How does a small protein grip a surface that is both oily and highly charged? This site on the ribonuclease P protein component of Candidatus Nealsonbacteria mixes phenylalanines and isoleucines with lysines, arginine and glutamates. A binder has to cover the nonpolar groups while leaving the charged ones a partner or access to water.

The target is: MPKENRLSKEKDFERVFAGGKSFKEKKIVLKKAENNLDFSRFGFIVGKRVSLKAVERNRIKRKMRESAKTNNLKKGYDAVVIALPGIKEDEIENDMRMLFKKSRMFKNEENINSSN

The starting design, a 67-residue minibinder, is: DEDEEEEIIELAERYAKEKSVSPELWEKIKGYVLDILRELKERGESDYEDAAEDIFDVLLLLFEDEQ

Co-folded model of the target and the binder:
Amino acid sequence: MPKENRLSKEKDFERVFAGGKSFKEKKIVLKKAENNLDFSRFGFIVGKRVSLKAVERNRIKRKMRESAKTNNLKKGYDAVVIALPGIKEDEIENDMRMLFKKSRMFKNEENINSSN
Amino acid sequence: DEDEEEEIIELAERYAKEKSVSPELWEKIKGYVLDILRELKERGESDYEDAAEDIFDVLLLLFEDEQ
């Protein structure tokens, strides 16, 4: 399903994989590259090796997408996020936050410099 | 390390043959898999070698051409 903040073009994926930087936290891999837009785009991938059940794969994908939506992330990046076998759904939010920290995707040091 | 990169290349090459991946698709994906695994190794991640097939399958899904 196309959405404006989703990576969908093969050339955009190629740019991320060819020139981006890779990070990992437990069973999640993130690769990011600058996109020169005024917003960031995300592609979330959960392969059949994670689960043969589509409902489970879609649930994991949704949890990763929600983490990207609810955190205050930098603009101007394309990121591909890959779930690996053994991923634990109850740890996804924390693992995604650690990935955003490792990859310096947070807009400010701890999300926001100001308290409000 | 050259030895580890050769092992990864051989694994991916064998996998591409088993899946009947076209030479063009293989050349595109080979570099991406190596880049990811090399960067994960440099950051001290464990289990990056076990992830090779999983990442390869993901990239096939993303970059496969329609028949």

Every structure and binding effect described here comes from computation, not measurement. Each mutant is built on the running best and compared with it, and every swap is in the binder.

## L62F

Is L62F favourable or unfavourable for binding, given that L62, in the binder's third helix, rests against the target's F13, F17 and I45?

Neither; it is predicted to be neutral, and leucine stays. The ring keeps F13 and I45 but loses F17, so it may simply redistribute the packing.

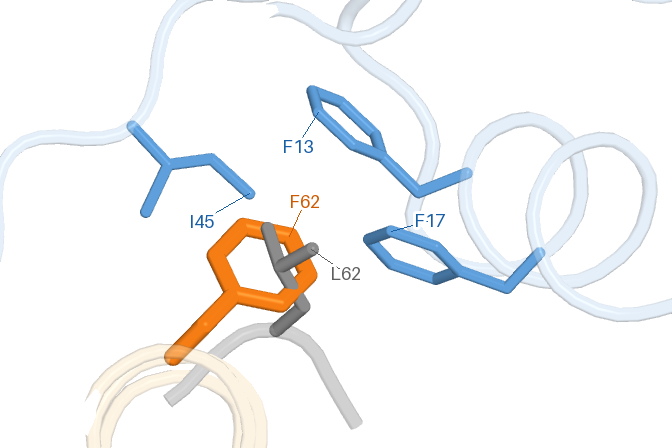
L62F with the target's F13, F17 and I45; in close-ups the old side chain is gray, the new one orange and target residues blue. The close-ups each come from a single predicted structure, whose polar contacts are dashed; only those that persist from model to model count as bonds in the text.

## L59F

What's the verdict on L59F, which enlarges a third-helix leucine touching the target's F17?

Unfavourable, with weaker predicted binding, so it is dropped. F59 still reaches F17, but the binder's I36 and F63 lose it. The ring probably crowds its neighbours.

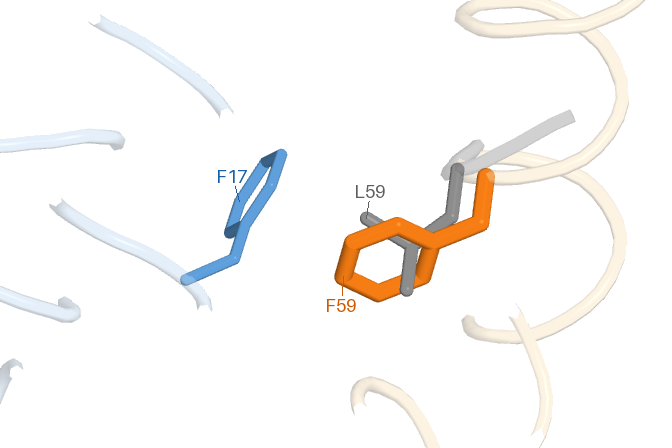
L59F beside the target's F17.

## V58L

The binder's V58, also in helix three, sits against the target's I45 and I82. How does V58L affect recognition?

Predicted recognition suffers, and valine stays. No reliable bound arrangement emerges, though the longer leucine may simply lack room.

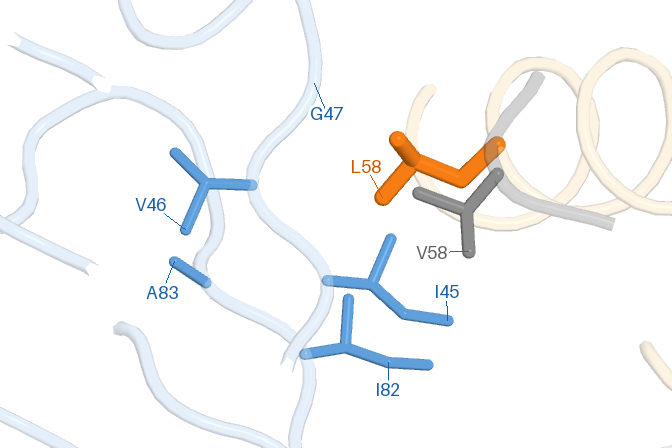
V58L near the target's I45, G47 and I82.

## Y32F

Does Y32F improve or worsen binding, when this second-helix tyrosine lies on the target's F17 and A18?

Neither, by prediction, so tyrosine remains. Phenylalanine keeps both contacts and adds the target's E14, suggesting that the hydroxyl contributes little.

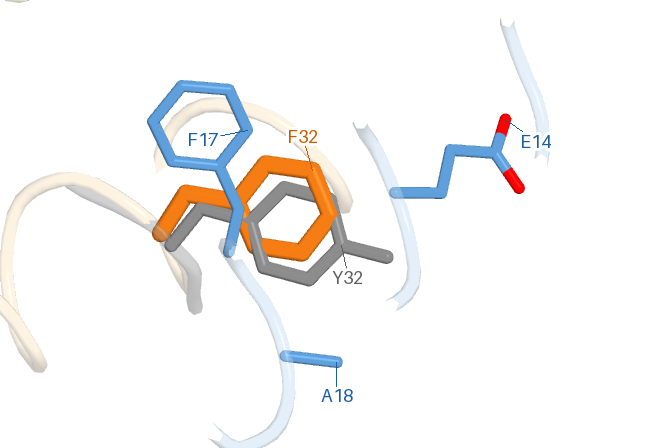
Y32F with the target's E14, F17 and A18.

## Y32L

Is Y32L, which replaces that ring against the target's F17 and A18 with a branched chain, favourable or unfavourable?

Strongly unfavourable in the prediction, and it is discarded. The complex cannot be modelled with confidence. Leucine is oily but probably cannot substitute for a broad, flat face.

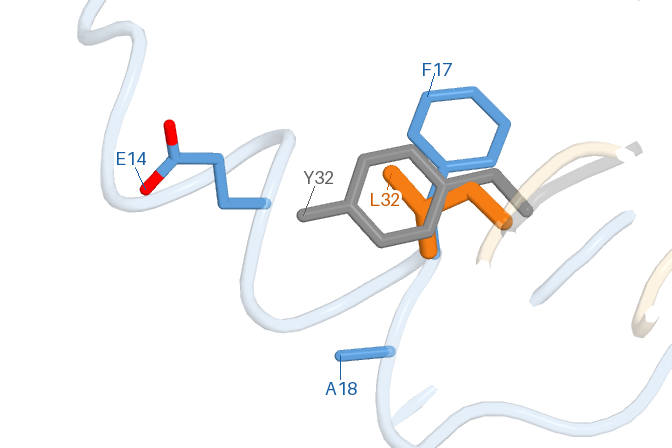
Y32L, laid onto the earlier design's pose, by the target's E14, F17 and A18.

## R43F

The binder's R43, in helix two, hydrogen-bonds to the backbone of the target's S22 and leans on F23. What's the verdict on R43F?

Predicted binding is far weaker, so arginine stays. The mutant's placement is uncertain, but a phenyl ring cannot supply that hydrogen bond, which may explain the loss.

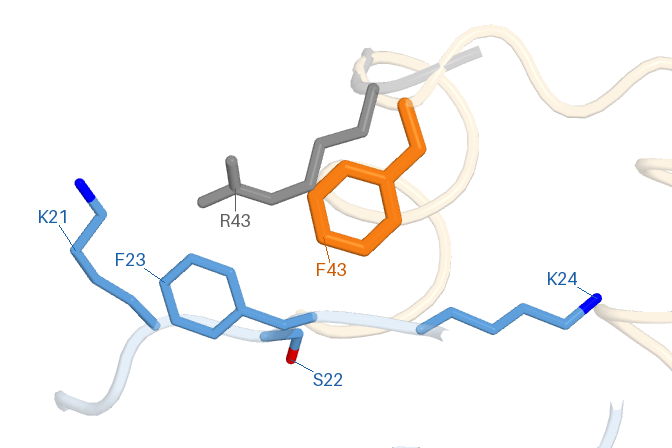
R43F near the target's S22 and F23.

## Y32I

What does Y32I do to recognition, with isoleucine replacing the ring that covers the target's F17 and A18?

Computed recognition suffers badly, and tyrosine is retained. No trustworthy complex appears. Taken with leucine and phenylalanine, this suggests that the position needs an aromatic ring.

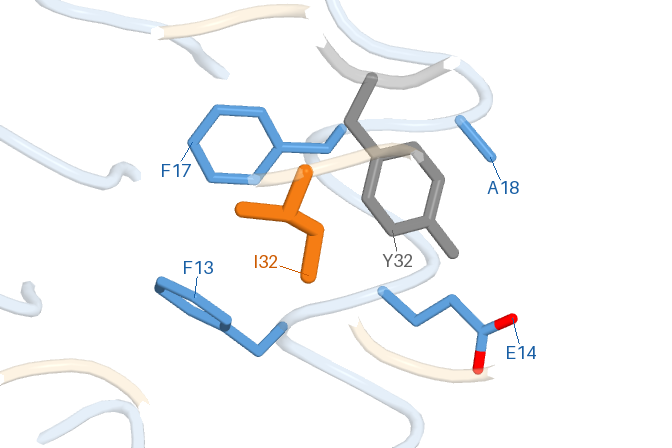
Y32I with the target's F13, E14, F17 and A18.

## R43L

Does R43L, which puts leucine where arginine meets the target's S22 backbone and F23, improve or worsen binding?

It worsens predicted binding sharply and is set aside. Again the binding geometry is unresolved. Both nonpolar replacements suggest that arginine's hydrogen bonding, charge or reach matters.

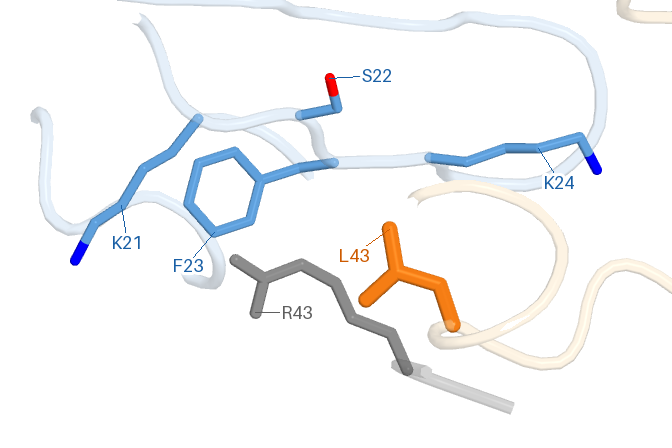
R43L, laid onto the earlier design's pose, near the target's S22 and F23.

## L61Q

The binder's L61, in helix three, has no consistent contact with the target. Is L61Q favourable or unfavourable?

Favourable for predicted binding, and this mutant becomes the running best. Q61 lies against the target's K48, while the binder's D54 stops packing against R49. An amide plausibly suits this polar edge better than leucine does.

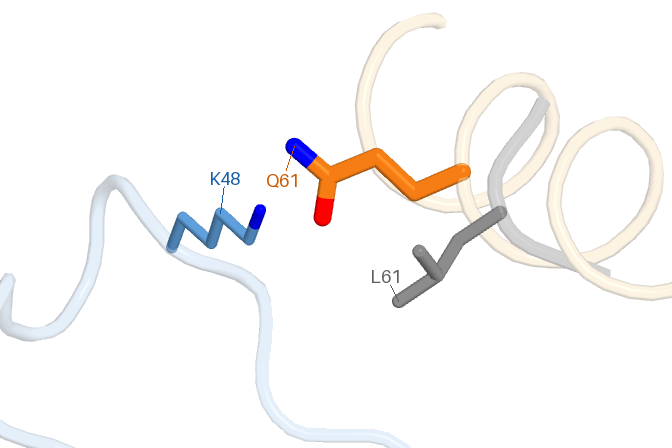
L61Q beside the target's K48.

## E66M

What's the verdict on E66M, near the binder's tail, where the glutamate presses against the target's like-charged E10?

Favourable: predicted binding improves, and M66 joins Q61 in the running best. Methionine touches E10 and F13, and the binder's D47 gains a salt bridge to the target's K24. The swap probably relieves repulsion while extending the nonpolar contact.

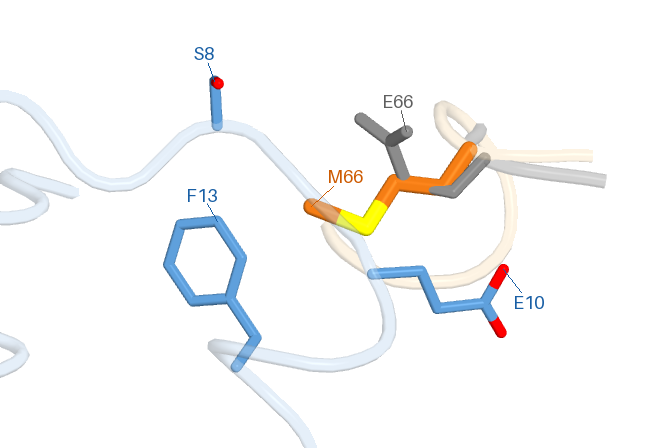
E66M with the target's S8, E10 and F13.

## I36T and Q61W

The binder's I36, in helix two, touches the target's F17 and K31, while Q61 now contacts K48 and hydrogen-bonds to the backbone of V46 and K48. How do I36T and Q61W together affect recognition?

Modelled recognition is far poorer, and neither is kept. T36 hydrogen-bonds to K31 but leaves F17, and W61 exchanges its hydrogen bonds for contact with I45. The binder's L62 also loses F17. Either swap, or both, could be responsible.

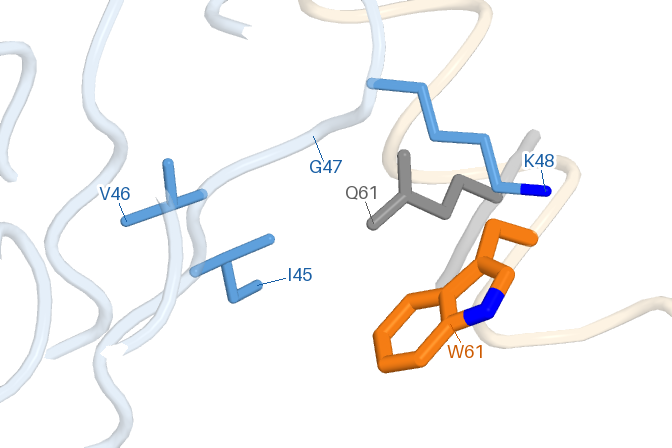
Q61W with the target's I45, V46, G47 and K48.

## I36Y and E39T

Do I36Y and E39T improve or worsen binding? The binder's I36 meets the target's F17 and K31; nearby E39 touches K21, hydrogen-bonds to S22's side chain and backbone, and forms a salt bridge with K31.

Together they greatly worsen predicted binding and are dropped. With no dependable structure, crowding by tyrosine and loss of the glutamate's bonds are both possible causes.

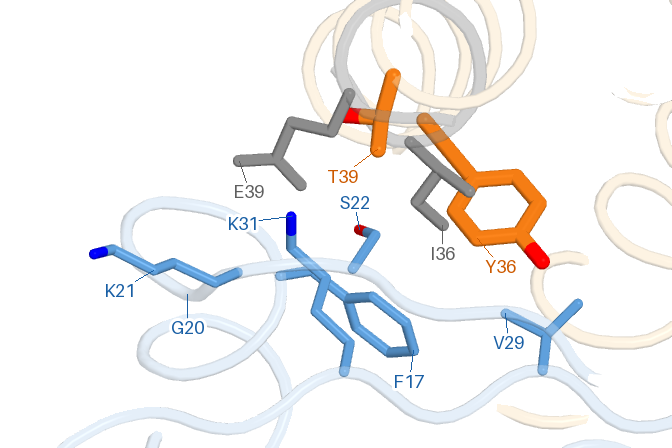
I36Y and E39T, laid onto the earlier design's pose, near the target's F17, K21, S22 and K31.

## L62F with Q61 and M66 in place

Is L62F favourable or unfavourable in the current running best, where L62 still touches the target's F13, F17 and I45?

Neither; the prediction barely moves, and leucine stays. F62 again gives up F17. The binder's I36 gains the target's S22, but Q61 loses its bond to V46 and F63 loses F13, so the changes may cancel.

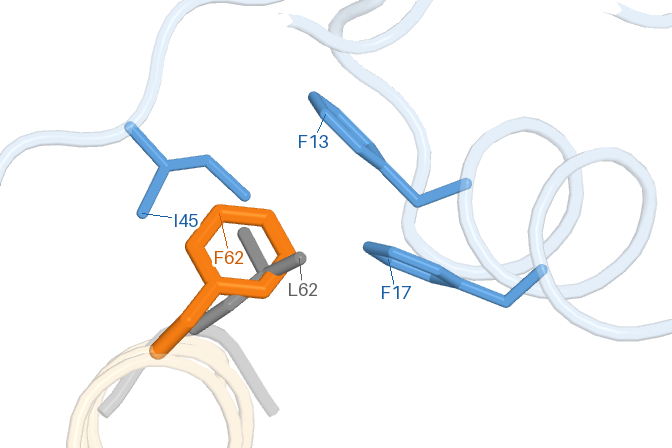
L62F with the target's F13, F17 and I45.

## D57R and L62F

What's the verdict on D57R with L62F, when third-helix D57 now rests against the target's R49, and L62 against F13, F17 and I45?

Favourable: predicted binding improves, and both enter the running best. R57 lies against R49 despite their like charges, and F62 touches F13 and I45. Since L62F alone looks neutral, D57R seems to make the difference, by itself or together with F62. Arginines can stack, but the contacts do not clearly explain the gain.

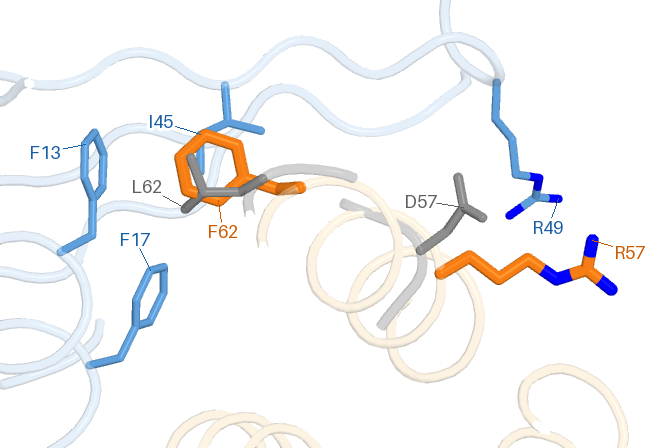
D57R and L62F with the target's F13, F17, I45 and R49.

## E53D

How does E53D affect recognition, shortening a third-helix glutamate that by now has no lasting target contact?

Predicted recognition suffers, so glutamate stays. D53 forms a salt bridge with the target's R49, and the binder's K28 gains one with E10, while Y32 loses E14. These contacts leave the decline unexplained, though aspartate generally suits helices less well.

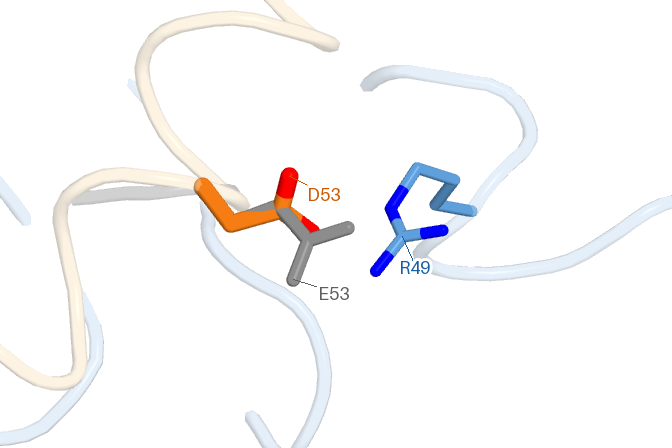
E53D beside the target's R49.

## E39K

Does E39K improve or worsen binding, reversing the charge of the glutamate that bonds to the target's S22 and K31?

It worsens predicted binding and is not kept. K39 hydrogen-bonds to the backbone of the target's G19 and G20 but sits near the like-charged K31, and the binder's R43 loses its S22 bond. A new salt bridge from the binder's D35 to K31 apparently cannot compensate.

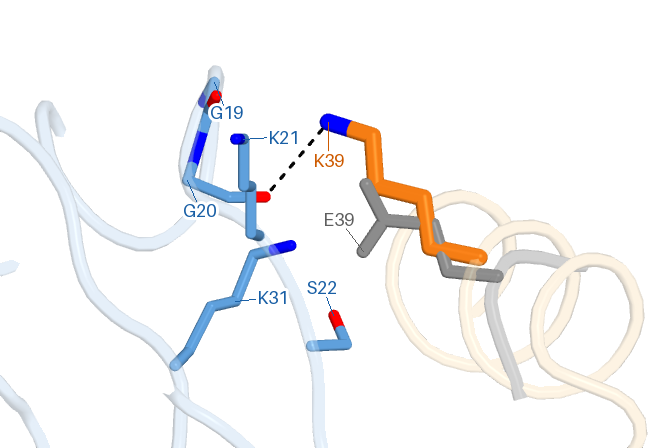
E39K with the target's G19, G20, K21, S22 and K31.

## What the target wants

The best design carries D57R, L61Q, L62F and E66M. It is predicted to bind far better than the start, with a confidently modelled interface.

Its sequence is: DEDEEEEIIELAERYAKEKSVSPELWEKIKGYVLDILRELKERGESDYEDAAEDIFRVLLQFFEDMQ

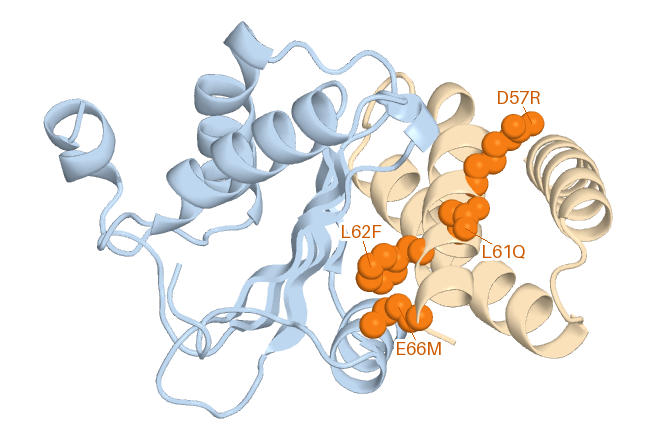
The final complex, with the target pale blue, the binder pale orange and side chains that differ from the start as orange spheres.

The predictions favour a fitted nonpolar core over the target's F13, F17, I45 and I82. On the binder, that means an aromatic ring at 32, valine at 58, leucine at 59 and either leucine or phenylalanine at 62. I36 and F63 also cover F17, though neither is varied alone.

Around the core, they favour glutamate at 39 and arginine at 43, both bonding to the target's S22, and uncharged methionine at 66 beside E10 and F13. Glutamine is preferred to leucine at 61, although its contacts do not persist in the final model. Arginine at 57 does well alongside F62.

They disfavour leucine or isoleucine at 32, extra bulk at 58 or 59, nonpolar replacements at 43, lysine at 39 and aspartate at 53. Around the target's R49, charge pairing alone is a poor guide to predicted binding.